# Side-chain preferences of an antibody Fv directed at Caulobacter ParE

The target is the plasmid stabilization protein ParE from Caulobacter, the toxin of a toxin–antitoxin pair. Its modelled binding site spans helices, strands and loops, and mixes exposed hydrophobic side chains with charged residues and accessible backbone.

Target sequence: MGFRLSRKADEDIIRLYVEGAGQFGEAQAERYYADLRRTLSVLAAYPFAAREHTELRPPVRIHPFRSHIIVYVVDGEDILILRVRHALEDWQRDPR

Starting Fv: VH: QITLKESGPTLVKPTQTLTLTCTVSGFSLTSSGVHWIRQPPGKALEWLGVILGNGKKLYNAAFMSRLTITKDNSKNQVVLTMNNMDPVDTATYYCARTEGLNLYFDYWGQGTLVTVSS VL: DIQMTQSPSSLSASVGDRVTITCKASQDISTSLAWYQQKPGKAPKLLIYDAYTRFTGVPDRFSGSGYGTDFTFTISSLQPEDIATYFCQQDFLGPLTFGQGTKLEIK

Modelled complex:
């Protein structure tokens, strides 16, 4: 069981890294990215640990990571990471 | 020693604009978020919004049409501006800090009561 | 928005008692919950974050537990200086939301 990134999730992660490197320096940004990838691997191993939010259309699973949320779905034997967004953004208006 | 302190008017008339200043000490505004939170008398705390270390601003949708948060990193000041005040906006206003990428508040100001009445 | 419901709204206990306060979220928030202490006329203080992690300098008589929607805050042996209002806060999704508070008194 592995994970795959949507185009938007990949862009989210790049933006997160660039912003973190500018704000906290490259060493801290690398650690944050490594922790994120480790979290994604754990979600891939336990894809149903986070509940499905059926009140959203389409339904998604949401897992917190620091000040961000990881939005994903189970897609066959893998998980598909849809977004990595700041938890305080109004992502529900534009979930894609 | 980390501190936050709110200052500004304690009485505002309906329709006027409220401006509150949070003065911080013991940390850099470039590495921490500063949030504004209010508590109406006898009610739960309400989160208004944040200015993050990188300057990004995020607001509670319920207030975003009349709310602005700005900062001056060199002056250690974060400013809340809230337009078109109404008596229901009477509350104690707090500023509070999130360190780094956390969303829980490790330090709070003492709060300032703002009364909105004629 | 995620609603946080605390119970009880007030509580009287004796020094040395075990005190328990609960907080319920209107949806699954994983472990994204913090507990605060606010004494009269004072700024709130962080006690617990991530549902069960004590903030630096917080005595070990304060603890938290829970996952999903049901959370518990416990004072294992109440001390006189613990008179305060206690409230929870979810940090899972914006807007950040708070429980209405539990006022704790010594009888």
């Amino acid at each position: 069981m592995g994970f795959r990134l949507s185009r938007k999730a990949d862009e989210d992660i790049i933006r997160l890294y660039v912003e973190g490197a500018g704000q906290f320096g490259e060493a801290q940004a690398e650690r944050y990215y490594a922790d994120l990838r480790r979290t994604l691997s754990v979600l891939a191993a336990y894809p149903f640990a986070a509940r499905e939010h059926t009140e959203l259309r389409p339904p998604v699973r949401i897992h917190p990571f620091r000040s961000h949320i990881i939005v994903y779905v189970v897609d066959g034997e893998d998980i598909l990471i849809l977004r990595v967004r700041h938890a305080l953004e109004d992502w529900q208006r534009d979930p894609r | 020693q980390i501190t936050l302190k709110e200052s500004g008017p304690t009485l505002v008339k309906p329709t006027q604009t409220l401006t509150l200043t949070c003065t911080v000490s013991g940390f850099s505004l470039t590495s921490s978020g500063v949030h504004w939170i209010r508590q109406p008398p006898g009610k739960a705390l309400e989160w208004l919004g944040v200015i993050l270390g990188n300057g990004k601003k995020l607001y509670n949708a319920a207030f975003m049409s009349r709310l602005t948060i700005t900062k001056d990193n060199s002056k250690n000041q974060v400013v809340l501006t809230m337009n078109n005040m109404d008596p229901v906006d009477t509350a104690t206003y707090y500023c509070a800090r999130t360190e780094g990428l956390n969303l829980y508040f490790d330090y709070w100001g003492q709060g300032t009561l703002v009364t909105v009445s004629s | 928005d995620i609603q946080m419901t605390q119970s009880p709204s007030s509580l009287s206990a004796s020094v040395g008692d075990r005190v328990t306060i609960t907080c319920k979220a209107s949806q699954d928030i994983s472990t994204s919950l913090a507990w605060y202490q606010q004494k009269p006329g004072k700024a709130p203080k962080l006690l617990i974050y991530d549902a069960y992690t004590r903030f630096t300098g917080v005595p070990d008589r304060f603890s938290g537990s829970g996952y999903g929607t049901d959370f518990t805050f416990t004072i294992s042996s109440l001390q006189p200086e613990d008179i305060a209002t206690y409230f929870c806060q979810q940090d899972f999704l914006g807007p950040l939301t708070f429980g209405q508070g539990t006022k704790l008194e010594i009888k």

Antibody residues are labelled heavy or light and numbered sequentially along each chain; all others belong to ParE. Every structure and outcome below is computed from a structural model, so the effects are plausible but have not been measured.

## 1. Heavy L52W and L58D

Heavy L52W with L58D is predicted to destabilize the complex severely relative to the starting design, which remains the running best. Both CDR-H2 leucines lie against ParE H86, and heavy L58 also meets L88 and E89. The candidate cannot be placed reliably on the target. Tryptophan may crowd H86, or aspartate may repel E89, but the two effects cannot be separated.

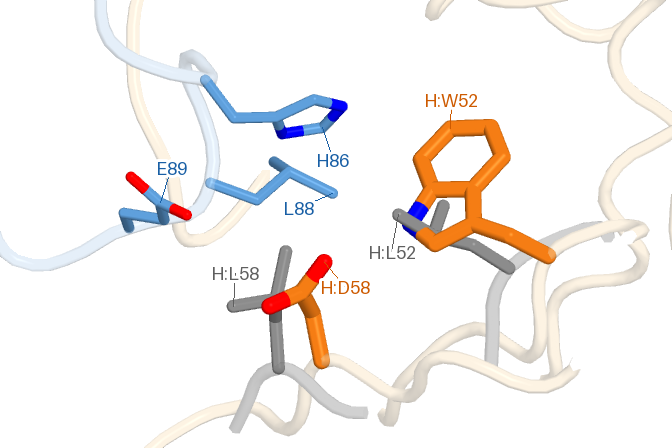
Heavy L52W and L58D beside ParE H86, L88 and E89, with old side chains in gray, new ones in orange and target residues in blue. Dashes in these pictures mark polar contacts in a single prediction; the text counts only contacts that most of the models share.

## 2. Heavy G33E and light G94S

The modelled interaction gets weaker with heavy G33E and light G94S. Heavy G33 has no steady target contact, whereas light G94 in CDR-L3 forms a backbone hydrogen bond with ParE A87. The new binding geometry is uncertain. Glycine permits turns and close approaches that other residues resist, so either added side chain could disturb its loop.

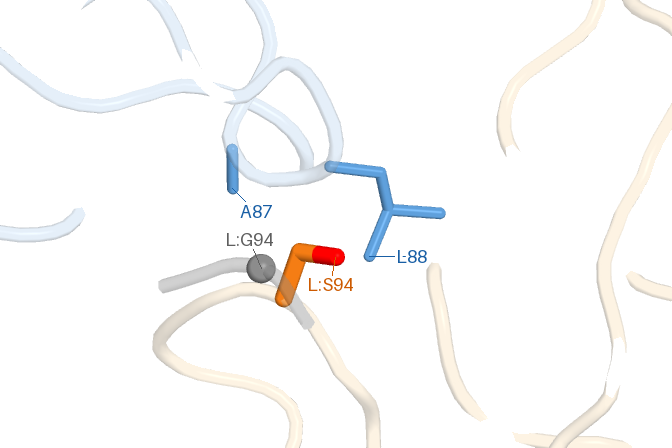
Light G94S beside ParE A87 and L88.

## 3. Heavy L101I

Heavy L101I brings a large predicted loss. This CDR-H3 leucine rests on ParE Y32 and R66 while its backbone hydrogen-bonds to that of S67. No dependable arrangement emerges for isoleucine, which is the same size but branches at the β-carbon. Bulk so near the main chain may interfere with the backbone pairing.

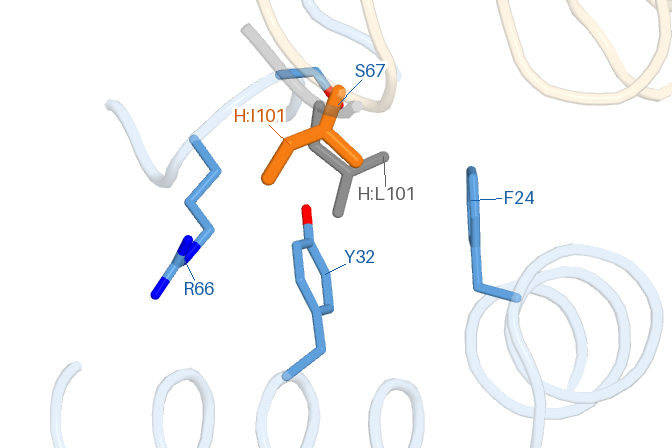
Heavy L101I among ParE F24, Y32, R66 and S67.

## 4. Heavy K56V and light L93V

Predicted affinity decreases sharply with heavy K56V and light L93V. In the running best, the lysine forms a salt bridge with ParE E89, and the leucine reaches I69 and W91. The new contacts are unresolved, but valine cannot supply the positive charge and may be too short for the hydrophobic patch.

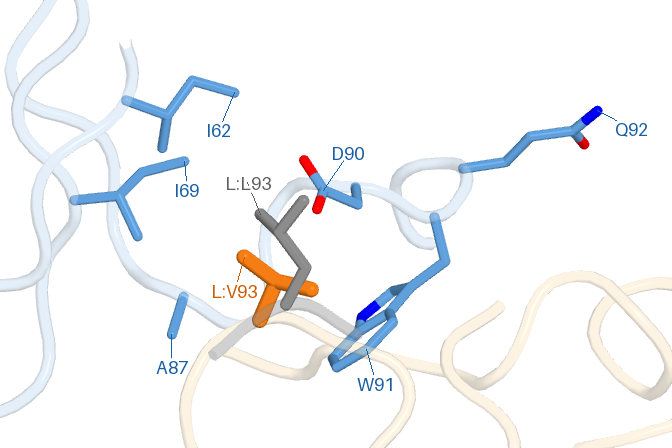
Light L93V near ParE I62, I69, A87 and W91.

## 5. Heavy L52G and K56N

The candidate carrying heavy L52G and K56N is predicted to bind far worse. Glycine removes the side chain that meets ParE H86, and asparagine removes the charge that pairs with E89. The model finds no trustworthy orientation, perhaps because CDR-H2 gives up neighbouring supports together.

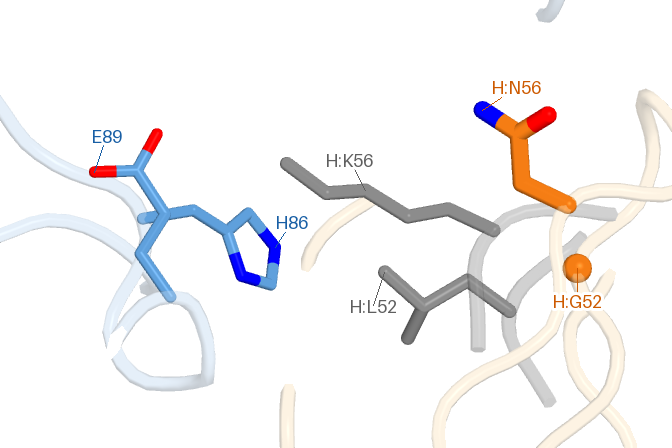
Heavy L52G and K56N beside ParE H86 and E89.

## 6. Light F92K

Light F92K makes the modelled interaction much weaker. The CDR-L3 phenylalanine covers ParE I62 and P64, a nonpolar strand surface suited to a broad ring. The candidate has no reliable placement. Lysine probably covers this surface poorly, and burying its charge would be costly.

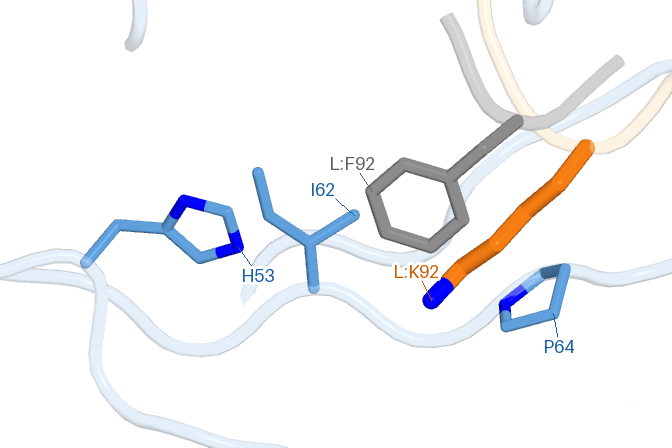
Light F92K beside ParE H53, I62 and P64.

## 7. Heavy L58Y, L101G and L103N

Predicted affinity is essentially unchanged by heavy L58Y, L101G and L103N, and none is carried forward. Heavy Y58 retains the contacts with ParE H86, L88 and E89, and heavy N103 those with S67 and L88. Heavy G101 loses the packing against Y32 and R66, but keeps its backbone pairing with S67 and adds further hydrogen bonding there. The salt bridge from heavy K56 to E89 disappears. Gains and losses may cancel, so the individual mutations need not be neutral.

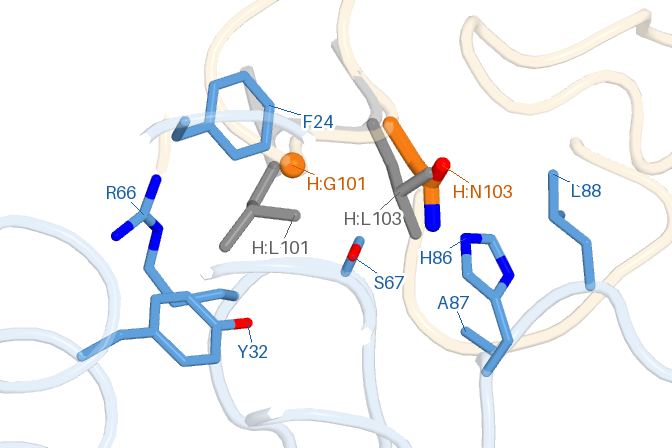
Heavy L101G and L103N with ParE Y32, R66, S67 and L88.

## 8. Heavy G53L

Heavy G53L is predicted to destabilize the complex. The glycine only grazes ParE Q23, and the model cannot settle on a binding mode once leucine replaces it. This part of CDR-H2 may lack room for a large side chain, or may need glycine's backbone freedom.

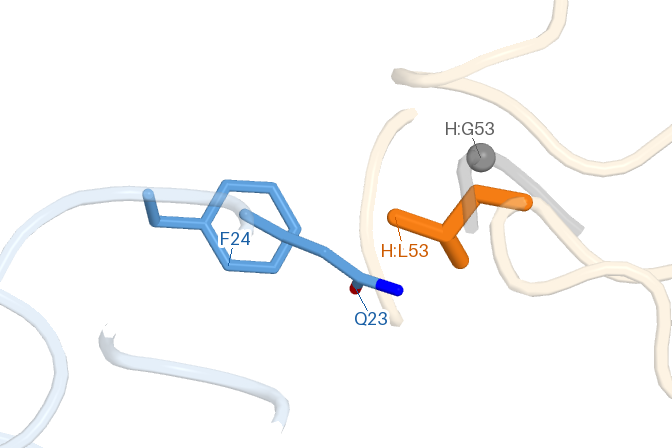
Heavy G53L near ParE Q23 and F24.

## 9. Heavy S31T with light L93T and G94D

A large predicted loss follows heavy S31T combined with light L93T and G94D. Heavy S31 merely brushes ParE Q23 and F24, whereas light L93 sits against I69 and W91 and light G94 bonds to the A87 backbone. A less hydrophobic, more constrained CDR-L3 is a plausible cause, though the new geometry is uncertain and no mutation is isolated.

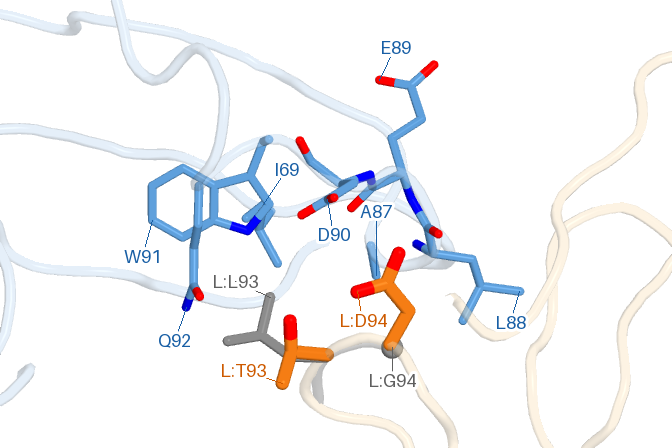
Light L93T and G94D, laid onto the earlier design's pose, near ParE I69, A87, E89 and W91.

## 10. Heavy T30N and L58Y

With heavy T30N and L58Y, predicted affinity increases, and this candidate becomes the running best. Heavy N30 keeps the hydrogen bond to ParE Q23, which is made through its backbone. Heavy Y58 meets H86, L88 and E89 as leucine does, but its ring may cover them more fully. The gain comes despite the loss of the salt bridge between heavy K56 and E89.

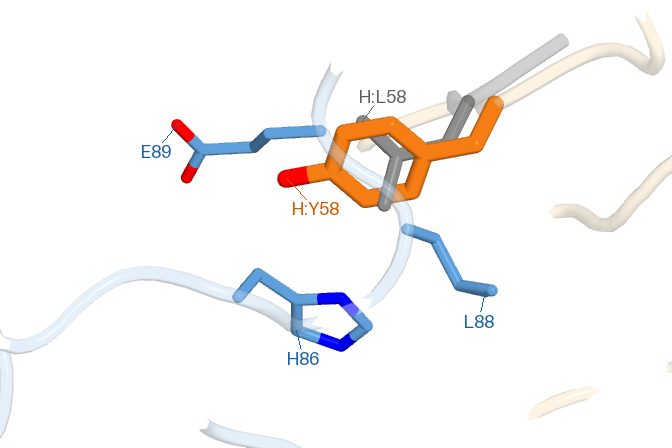
Heavy L58Y beside ParE H86, L88 and E89.

## 11. Heavy Y58H and light S32T

Heavy Y58H with light S32T is predicted to bind worse than the new running best. The smaller histidine ring keeps ParE L88 and E89 but no longer reaches H86. Light T32 settles against P64, which serine only skims, while light D28 loses its packing with R51. Either lost contact could contribute.

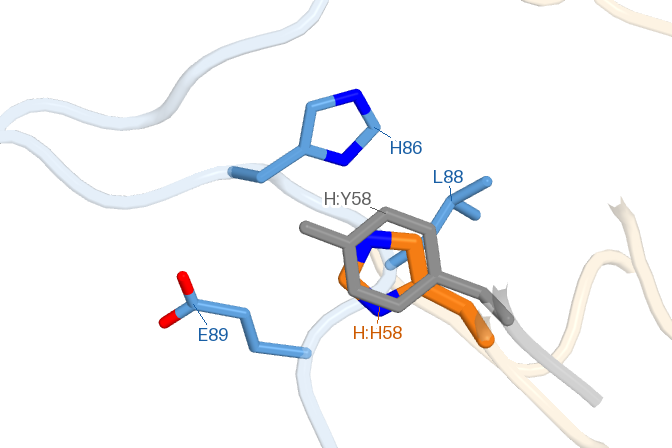
Heavy Y58H beside ParE H86, L88 and E89.

## 12. Heavy L103V

The modelled interaction gets weaker with heavy L103V. Leucine spans ParE S67 and L88, whereas the shorter valine touches only S67. Reach appears to matter here, since the asparagine in candidate 7, polar but similar in length to leucine, retains both contacts.

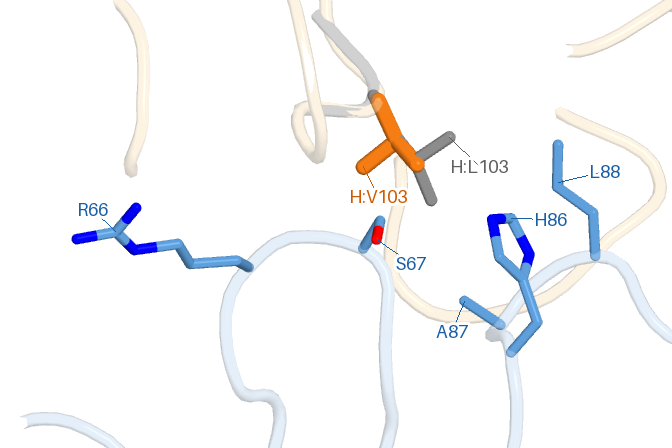
Heavy L103V near ParE R66, S67 and L88.

## 13. Heavy S31R with light D28S and D91Y

Together, heavy S31R and light D28S and D91Y are predicted to stabilize the complex, and all three enter the running best. Heavy S31 by now lies against ParE F24, and arginine keeps that contact, perhaps offering the ring more surface. Light S28 still touches R51 but lacks aspartate's salt bridge, and light position 91 has no steady target contact before or after. These contacts do not clearly explain the gain.

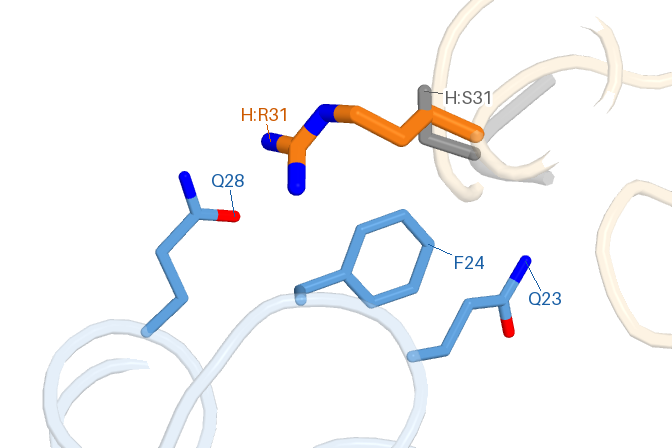
Heavy S31R near ParE Q23, F24 and Q28.

## 14. Heavy L101Q

Heavy L101Q leaves the modelled interaction about as strong and is not retained. In the running best, leucine touches ParE F24, Y32 and R66. Glutamine keeps only Y32 and the backbone bond to S67. As in candidate 7, reduced packing seems tolerable while that bond survives.

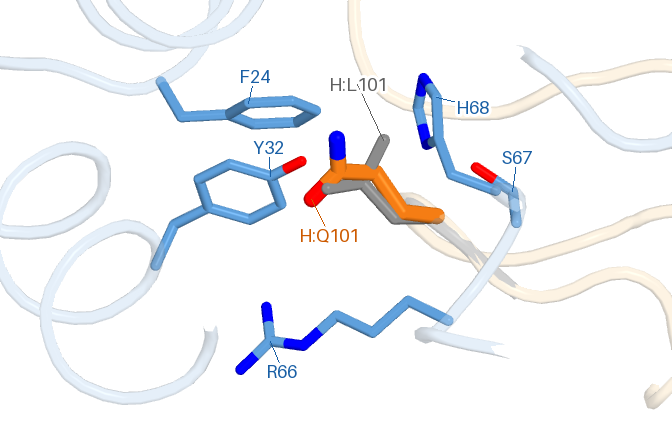
Heavy L101Q among ParE F24, Y32, R66 and S67.

## 15. Heavy Y58L

The reversion heavy Y58L produces a predicted loss, so tyrosine stays. Leucine contacts the same ParE residues, H86, L88 and E89, and heavy K56 even regains its salt bridge and packs against E89. This single mutation isolates the preference for tyrosine, suggesting that its broad ring is worth more than the restored charge pair.

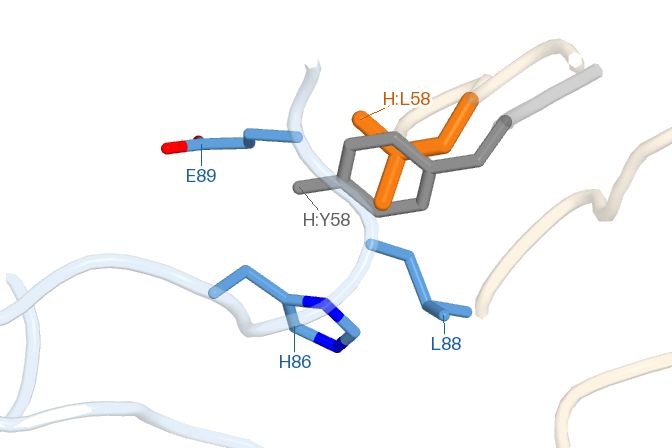
Heavy Y58L beside ParE H86, L88 and E89.

## 16. Heavy R31I and L52N with light L96Y

Predicted affinity decreases steeply with heavy R31I and L52N plus light L96Y. The original side chains meet ParE F24, H86 and L88, respectively, and their replacements yield no credible placement. Tyrosine might overcrowd L88, already surrounded by heavy W47, Y58 and L103, but either heavy mutation could also be responsible.

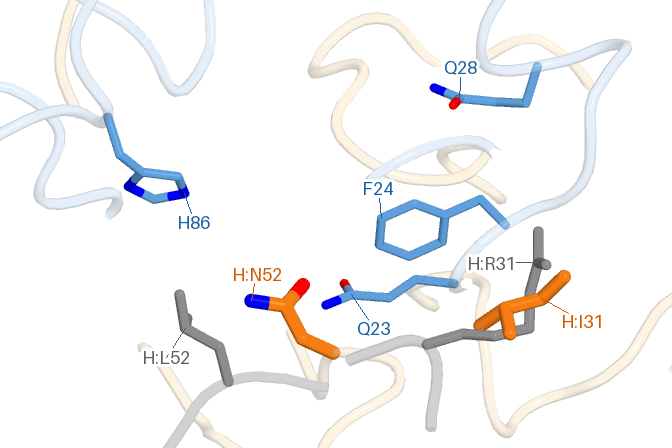
Heavy R31I and L52N with ParE Q23, F24, Q28 and H86.

## 17. Heavy L101Y

Heavy L101Y gives a predicted gain and is carried forward. Tyrosine preserves the backbone bond to ParE S67 and the packing against F24, Y32 and R66, while extending to G20 and Q28. Its ring probably fills this helical surface better without adding a β-branch.

Nearby contacts also shift. Heavy N102 gains a hydrogen bond to R66, heavy N54 meets Q23, and the backbone bond to Q23 passes from heavy N30 to heavy G53. Heavy R31 leaves F24, and heavy L52 leaves H86.

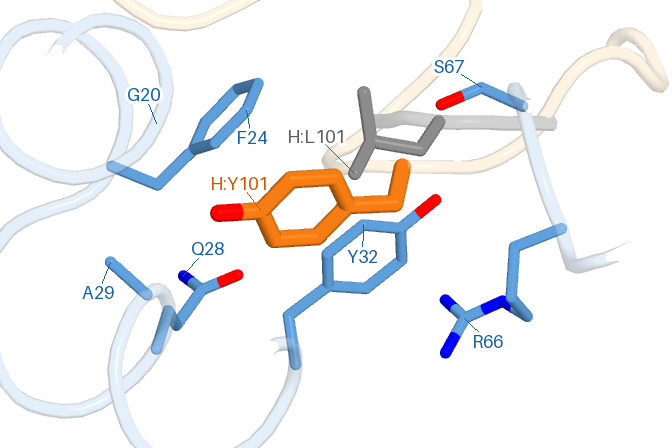
Heavy L101Y among ParE G20, F24, Q28, Y32, R66 and S67.

## The final design and what ParE favors

Candidate 17 is the best overall and is predicted to bind far better than the start, with a confidently modelled interface. It carries heavy T30N, S31R, L58Y and L101Y, and light D28S and D91Y.

Final Fv: VH: QITLKESGPTLVKPTQTLTLTCTVSGFSLNRSGVHWIRQPPGKALEWLGVILGNGKKYYNAAFMSRLTITKDNSKNQVVLTMNNMDPVDTATYYCARTEGYNLYFDYWGQGTLVTVSS VL: DIQMTQSPSSLSASVGDRVTITCKASQSISTSLAWYQQKPGKAPKLLIYDAYTRFTGVPDRFSGSGYGTDFTFTISSLQPEDIATYFCQQYFLGPLTFGQGTKLEIK

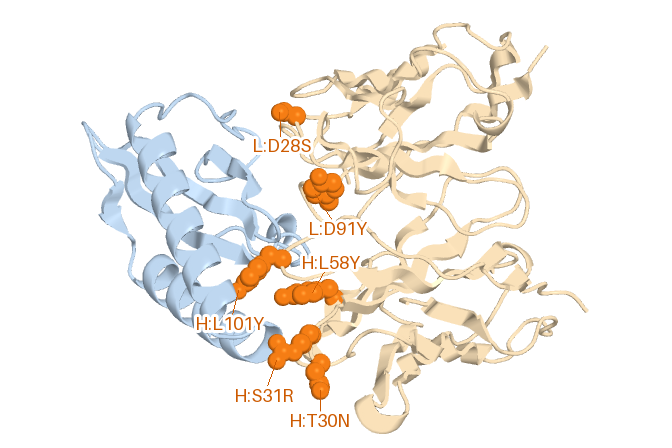
The final complex, with ParE in pale blue, the Fv in pale orange and side chains that differ from the start as orange spheres.

The predictions favor tyrosine at heavy 58, over ParE H86, L88 and E89, and at heavy 101, against the surface around F24 and Y32. Single mutations support both choices. They also favor leucine's reach at heavy 103, which joins heavy W47 and light L96 around ParE L88, and phenylalanine over lysine at light 92, against I62 and P64. Leucine at light 93, facing I69 and W91, and glycine at light 94, paired with the A87 backbone, appear worth keeping, although that evidence comes only from combined mutations.

The predictions disfavor a β-branch at heavy 101, where the backbone pairs with S67, as well as bulk at heavy 53 and short or charged replacements for the hydrophobic CDR-L3 contacts. Individual salt bridges seem more negotiable: light 28 loses its charge, and heavy K56 ends up paired with ParE E19 instead of E89. Overall, the model favors broad aromatic and aliphatic packing that leaves the backbone hydrogen bonds to S67 and A87 intact.